Tuning a minibinder against a PadR family regulator

A tyrosine on one of the target's helices stood at the centre of this site, offering both a flat ring to pack against and a hydroxyl for hydrogen bonding. The target was a PadR family transcriptional regulator from Bacillaceae, and the design was a 72-residue minibinder. Every structure and every effect on binding described here was computed, not measured.

Target sequence: MDRELLKGSIEILLLSLLVEGDCYGYEMTKKLRILSEDAYHMNEGTLYPALKRLENKECVTSYWSQQPDGTRRKYYSITETGHKLLSEKLKNWKQINELIDRTLGGLA

Starting binder: SGPSLSAKERRFLAKKAVKLYRIFKAELEAKQGDDVDVDEPMFKAGSKVREKYGISYSQQDEVIAEAYRLLQ

Predicted structure:
């Protein structure tokens, strides 16, 4: 998969999962693998730096949840800024796809 | 999705993952203080087991789930 396209897709994918509800990090990678029918496998070295970048942009916040075994799990929640970023990126993607479609149709 | 691991294979690999988890958790504690997300070092541990033993990503999920059970 193209590196630059994948990089832009990472933030869109993570934010889109969080629109559906708060998630912990590993849960997000499992959901992406299942939704992609095993075509996309995000590892920890991609996931956690991306979440940190989104947090630094104030697009997500994080909070702790106490687990029954005494460990703590970090959950991520999308913010209003995160909703705006996601909406902007989806709009841009739609515009690009529409341009490509018209260009291909014009070649016919 | 590949075939599931046998119960014996899953438990063997999960024990390896728990050992790595404890190492990675301690490393993160040293960097972040006392509060460490359980999932970050566990995911890293599962990834290392997958790479070393050549199991699939779905089998990695099985190993991680078993490793969480072993921590209880």
């Amino acid at each position: 998969m193209d590196r630059e396209l994948l990089k832009g897709s990472i933030e869109i994918l993570l934010l889109s999962l969080l629109v559906e509800g708060d998630c912990y990090g590993y849960e997000m990678t499992k959901k992406l693998r299942i939704l992609s029918e095993d075509a996309y496998h995000m590892n920890e070295g991609t996931l956690y730096p991306a979440l940190k970048r989104l947090e630094n942009k104030e697009c997500v916040t994080s909070y702790w949840s106490q687990q029954p075994d005494g460990t703590r799990r970090k959950y991520y929640s999308i913010t209003e800024t995160g909703h705006k970023l996601l909406s902007e990126k989806l709009k841009n993607w739609k515009q690009i796809n529409e341009l490509i479609d018209r260009t291909l149709g014009g070649l016919a | 999705s590949g075939p599931s691991l046998s119960a014996k294979e899953r438990r063997f690999l999960a024990k390896k993952a728990v050992k790595l988890y404890r190492i990675f958790k301690a490393e993160l504690e040293a960097k972040q203080g006392d509060d460490v997300d359980v999932d970050e070092p566990m995911f890293k541990a599962g990834s290392k087991v997958r790479e070393k033993y050549g199991i699939s990503y779905s089998q990695q999920d099985e190993v991680i789930a078993e490793a969480y059970r072993l921590l209880q």

That tyrosine, target Tyr26, met Phe43 from the binder's second helix and Asp61 and Ile64 from its third. Nearby, an acidic stretch of the binder lay against the target strands carrying Trp64, Arg72, Arg73 and Lys74. Each trial made one replacement in the template, meaning the best design so far, and was judged against it.

1. S58D replaced a serine in the binder's third helix that only grazed target Arg33. The variant was predicted to bind the target about equally. Asp58 formed a salt bridge with that arginine, but the pairing may have barely repaid the cost of shedding water. The starting design remained the template.

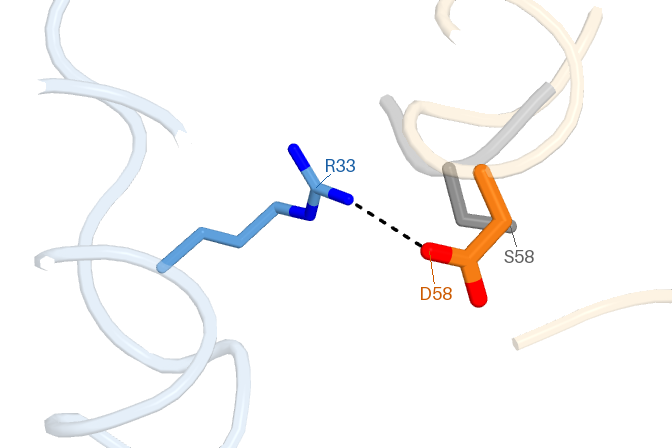
S58D beside target Arg33, with the old side chain in gray, the new one in orange and the target in blue. The close-ups each come from a single predicted structure, whose polar contacts are dashed; the text counts only contacts that most of the models share.

2. D39S removed a second-helix aspartate that lay against target Tyr24 and Arg73 and formed a salt bridge with the latter. The replacement was expected to weaken the complex. The binder adopted a different pose, with Ser39 against target Trp64 and Lys74, suggesting that the aspartate had helped set its position.

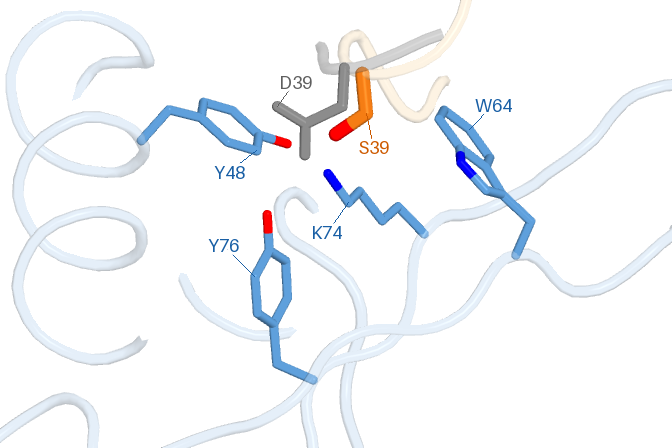
D39S with target Tyr48, Trp64, Lys74 and Tyr76, the old binder laid onto the new pose.

3. Y57E exchanged a third-helix tyrosine that rested on target Arg33 and His41. This variant lost affinity in the prediction. Glu57 touched and hydrogen bonded to the histidine but no longer packed against the arginine. The broad ring probably covered this patch better than a flexible acid could, even with a positive charge nearby.

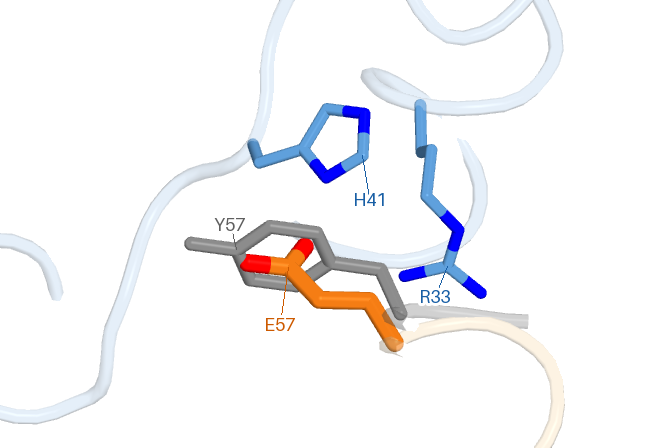
Y57E beside target Arg33 and His41.

4. D37W changed a binder loop aspartate that touched target Trp64 and Lys74 and hydrogen bonded to the lysine's backbone. As modelled, the variant bound about as well as the template. Trp37 kept the packing without the hydrogen bond. Elsewhere, binder Asp35 lost its salt bridge to target Arg72, while binder Gln60 and Asp61 gained contacts with target Tyr26, so gains and losses may have cancelled.

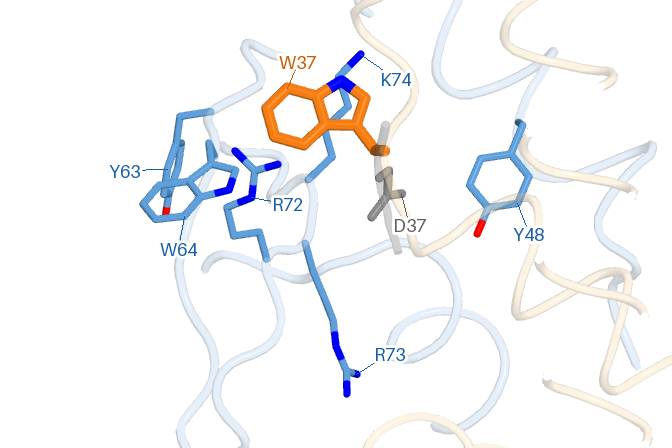
D37W among target Tyr48, Trp64, Arg72, Arg73 and Lys74.

5. S1G altered the binder's first residue, which had no lasting contact with the target. It was expected to leave the complex essentially unchanged. Gly1 merely brushed the target's Asp38, and a loose chain end presumably had little to contribute either way.

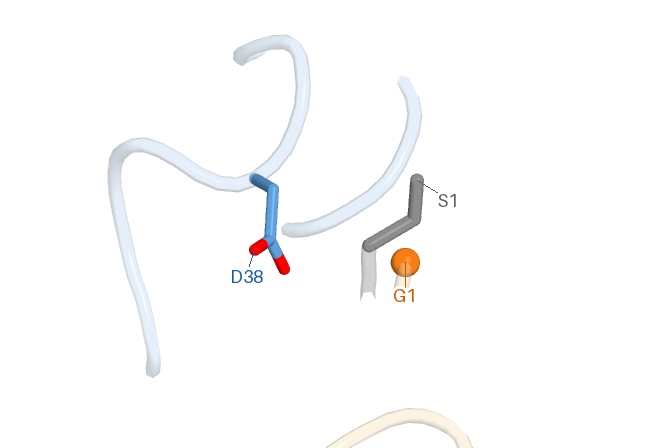
S1G near the target's Asp38.

6. D39P put proline in place of the binder aspartate that met target Tyr24 and Arg73. The variant lost predicted affinity. The pose changed, bringing Pro39 against target Tyr48, Trp64 and Lys74. Proline has neither a charge nor a backbone amide hydrogen, so it probably could not hold the original polar arrangement.

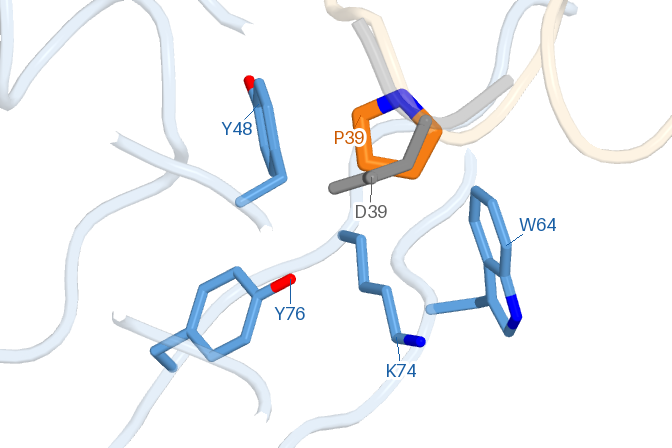
D39P with target Tyr48, Trp64, Lys74 and Tyr76, the old binder superimposed on the new pose.

7. D39M swapped the same aspartate, the salt-bridge partner of target Arg73, for a long nonpolar side chain. The variant was computed to bind far worse. The binder could not be placed reliably, leaving no new contacts to interpret, though loss of the carboxylate was again a plausible cause.

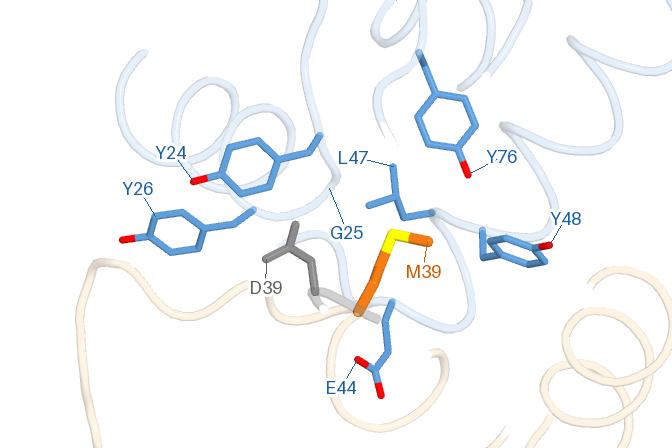
D39M with target residues including Tyr24, Gly25, Tyr26 and Tyr48.

8. A65K lengthened a third-helix alanine that made no consistent contact with the target. The replacement was expected to strengthen the complex, and this design became the template. Lys65 made no consistent contact either. However, binder Asp39 traded its contacts with target Arg73 for packing on target Tyr26 and hydrogen bonds to the backbone of target Gly25 and Tyr26. The benefit seemed indirect, perhaps arising from how the binder's helices settled.

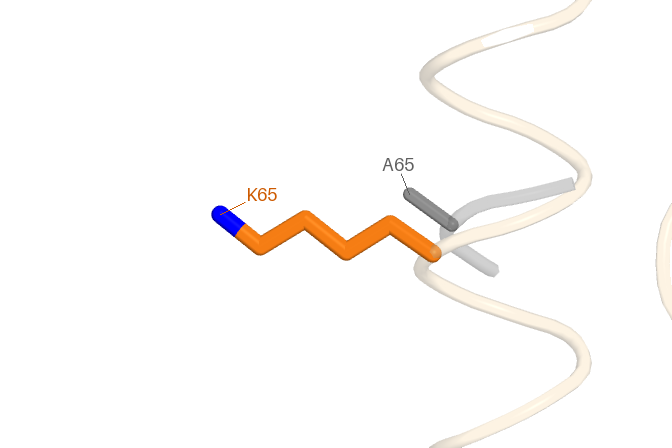
A65K, with no target residue close enough to be drawn.

9. D37H replaced the loop aspartate that sat on target Trp64 and Lys74 and bonded to the lysine's backbone. The variant lost affinity in the calculation. His37 still touched the lysine and hydrogen bonded to target Tyr76, but gave up the other contacts. Next door, binder Val38 lost its backbone-to-backbone hydrogen bond with target Arg72, so a loosened grip on the strand may have been responsible.

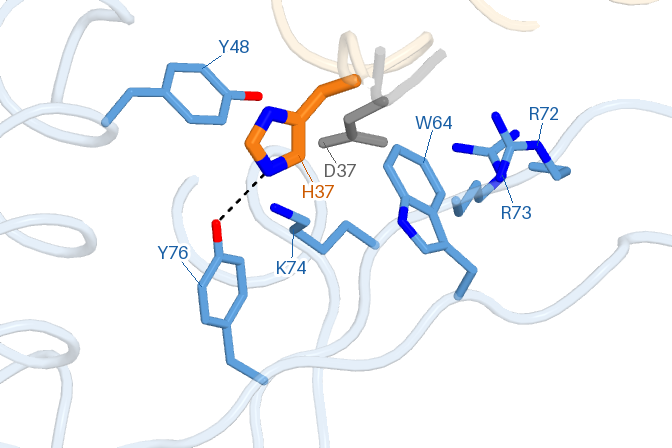
D37H among target Trp64, Arg72, Arg73, Lys74 and Tyr76.

10. D39W replaced an aspartate that by now packed against target Tyr24 and Tyr26 and hydrogen bonded to target Tyr48 and the backbone of Gly25 and Tyr26. The variant was predicted to bind much worse. Trp39 touched target Tyr24, Tyr26 and Arg73 but made none of those hydrogen bonds. Backbone amides at the start of a helix welcome a small anion, and aromatic bulk was apparently no substitute.

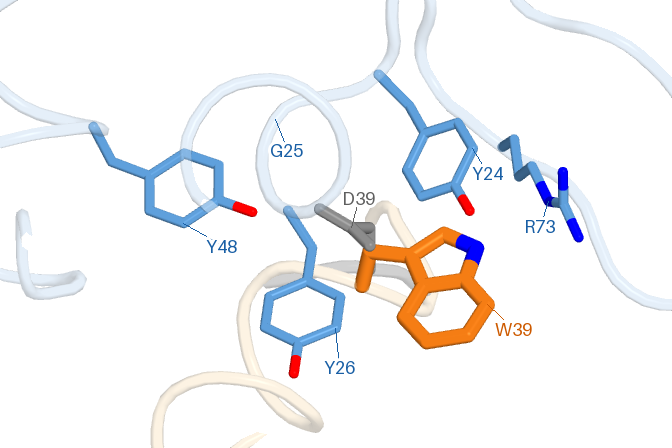
D39W among target Tyr24, Gly25, Tyr26, Tyr48 and Arg73.

11. S58D was tried again, now alongside binder Lys65, with the serine still only skimming target Arg33. It was expected to leave the strength of the complex about the same. Asp58 formed its salt bridge, while binder Asp61 switched its own from target Arg33 to Lys30. The two acids may have been competing for one arginine.

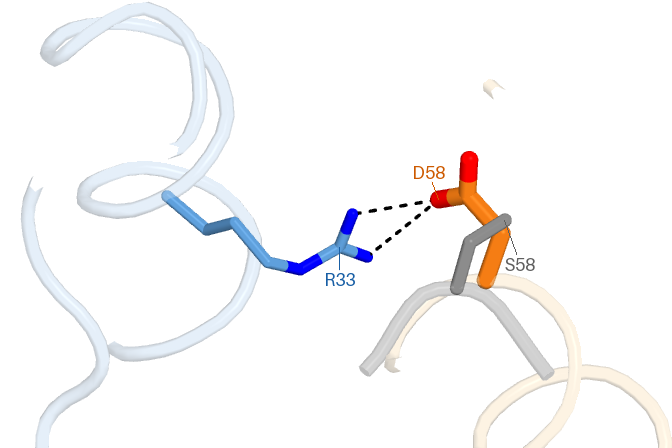
S58D next to target Arg33.

12. Y68H shortened a third-helix tyrosine that hydrogen bonded to target Arg73. The variant gained predicted affinity and became the template, with Lys65 retained. His68 made only glancing contact with target Asp69 and Arg73. Binder Asp39 regained its salt bridge to that arginine, at the cost of its bonds to the backbone of target Gly25 and Tyr26. The smaller ring may have freed the arginine, although this exchange did not clearly explain the gain.

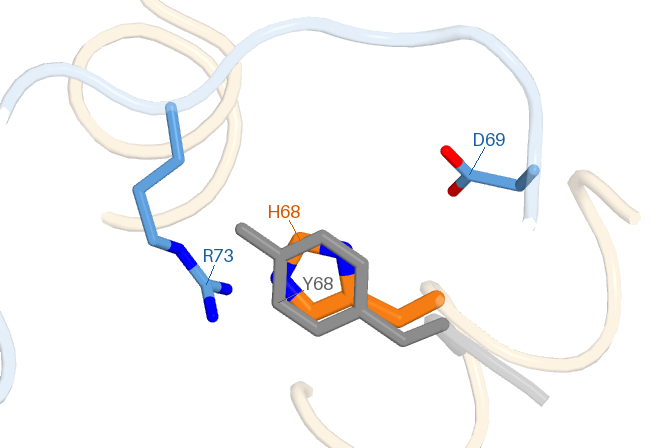
Y68H beside target Asp69 and Arg73.

13. D37T put threonine where the loop aspartate touched target Trp64 and Lys74 and bonded to the latter's backbone. The modelled variant bound about equally and was not carried forward. Thr37 preserved all of those contacts, suggesting that a small polar side chain could do this job without a charge.

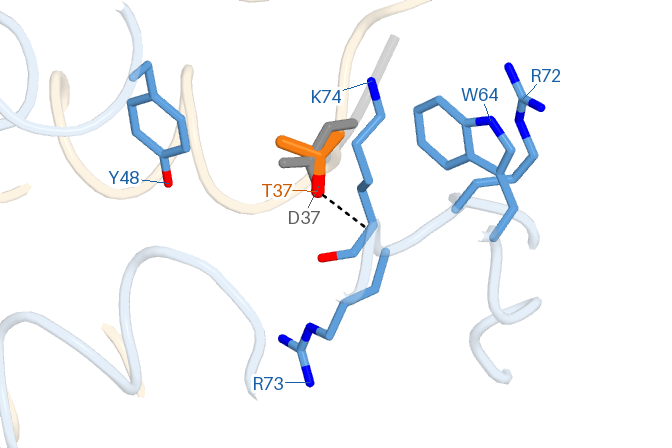
D37T among target Tyr48, Trp64, Arg72, Arg73 and Lys74.

14. Q60Y enlarged a third-helix glutamine that scarcely reached target Tyr26. The replacement was expected to weaken the complex severely. Tyr60 did pack against the target tyrosine, so the contacts left the drop unexplained. One possibility was crowding around a ring already attended by binder Phe43, Asp61 and Ile64.

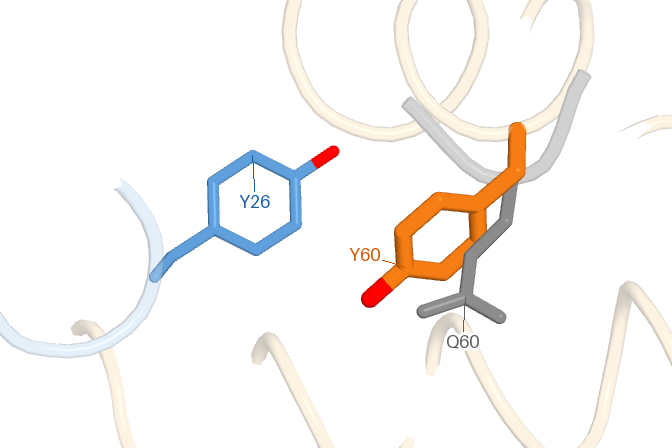
Q60Y beside target Tyr26.

15. S58T added a methyl group to the binder serine at the fringe of target Arg33. The variant kept its computed affinity, and the template stayed as it was. Thr58 hydrogen bonded to the arginine, but as with aspartate, a polar contact here seemed to be worth little.

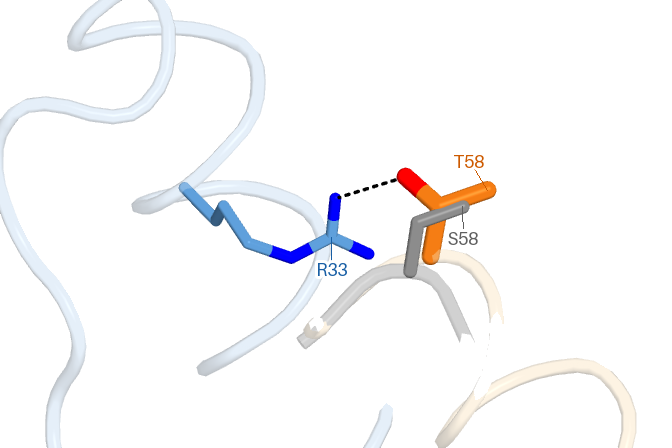
S58T next to target Arg33.

16. D37F placed phenylalanine at the loop position where aspartate met target Trp64 and bonded to the backbone of target Lys74. The variant was predicted to bind far worse. Phe37 packed against both residues without the hydrogen bond, and binder Val38 lost its packing on target Arg72 and Arg73. Since tryptophan had been tolerated in an earlier template, the disturbance to those neighbouring contacts was a likelier cause than size or the missing bond alone.

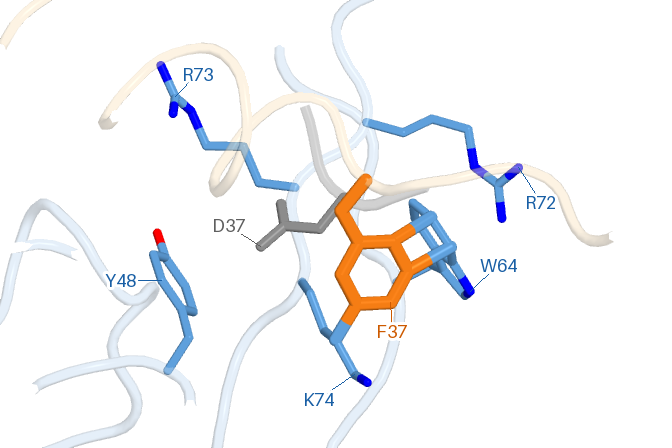
D37F among target Tyr48, Trp64, Arg72, Arg73 and Lys74.

17. V38D changed the valine at the start of the binder's second helix, which touched target Thr71, Arg72 and Arg73 and paired backbone to backbone with Arg72. The replacement was expected to strengthen the complex, and it joined Lys65 and His68 in the template. Binder Asp38 kept the pairing and added a side-chain hydrogen bond to the same arginine's backbone, while binder Asp39 recovered its bond to the backbone of target Tyr26. A negative charge probably suited this basic strand, and aspartate also tends to stabilize the first turn of a helix.

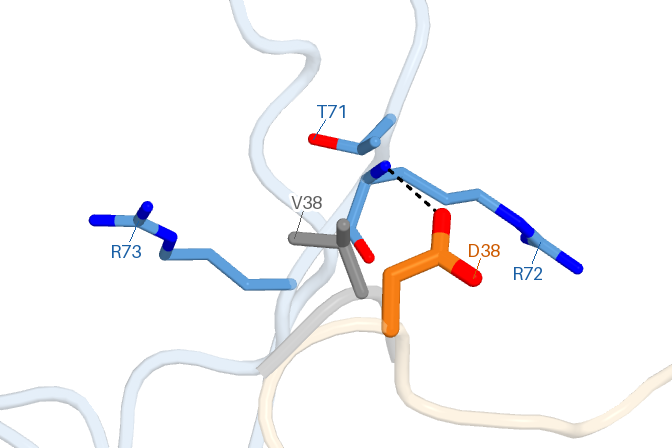
V38D against target Thr71, Arg72 and Arg73.

18. E40I replaced a second-helix glutamate that leaned on target Tyr48. The variant kept about the same predicted affinity and was not adopted. Ile40 leaned on the same ring, which suggested that this contact depended on carbon surface more than on charge.

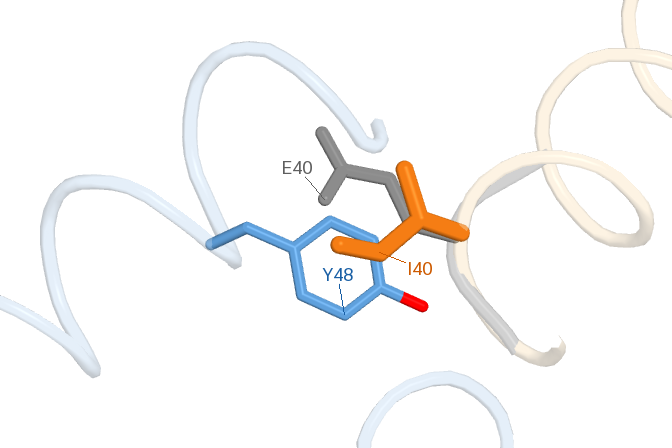
E40I beside target Tyr48.

19. D38S replaced the binder's new aspartate, which touched target Thr71 and Arg72 and bonded to the arginine's backbone. The variant was computed to bind worse. Ser38 kept the hydrogen bonds but stopped packing against the arginine, and farther away binder Asp61 lost its hydrogen bond to target Tyr26. Hydrogen bonding alone therefore seemed insufficient at this position, with aspartate's charge or fuller shape supplying the rest.

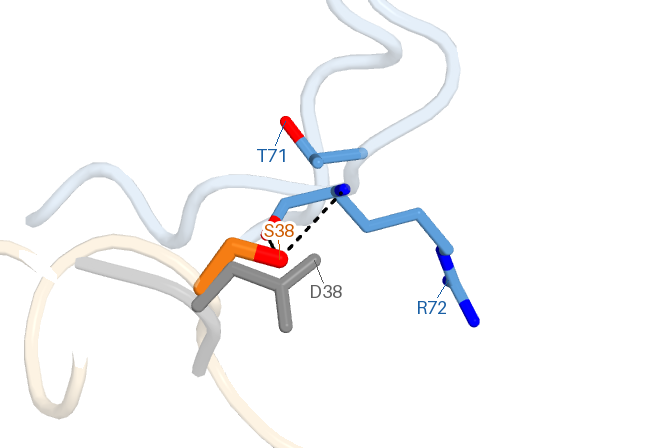
D38S against target Thr71 and Arg72.

The best design overall was the one from trial 17, A65K+Y68H+V38D. It was predicted to bind far better than the starting design, and its interface was modelled with confidence.

Final binder: SGPSLSAKERRFLAKKAVKLYRIFKAELEAKQGDDVDDDEPMFKAGSKVREKYGISYSQQDEVIKEAHRLLQ

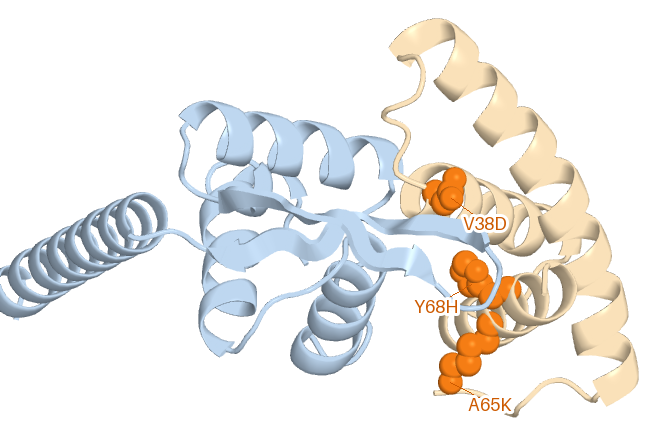
The final complex, with the target in pale blue, the binder in pale orange and the side chains of A65K+Y68H+V38D as orange spheres.

Taken together, the predictions favored a binder with short, mostly acidic side chains along the target's basic strand and the start of its Tyr26 helix. Binder position 39 was especially demanding: aspartate could reach target Arg73, Tyr48 or the helix backbone, and serine, proline, methionine and tryptophan all fared worse. At binder position 38, aspartate outdid both valine and serine. Position 37 accepted aspartate or threonine, each bonding to the backbone of target Lys74, whereas rings were neutral at best and sometimes very costly.

Beside this polar stretch, the modelled interface relied on packing. Binder Phe43 nestled among target Tyr26, Leu47 and Tyr48, Ile64 rested on target Tyr26, and Asp61 linked that tyrosine to target Arg33, although none of these binder residues was tested by replacement. The predictions preferred tyrosine to glutamate at binder position 57 and strongly disfavored a tyrosine at 60.

Around the edges, the predictions favored lysine at binder position 65, apparently for indirect reasons, and histidine at 68, which hydrogen bonded to target Asp69 in the final model. The replacements tried at binder positions 1, 40 and 58 made little predicted difference, even when they added a salt bridge. The main things to avoid were losing the carboxylate at 39, disturbing the binder's hold on target Arg72, and adding bulk beside target Tyr26.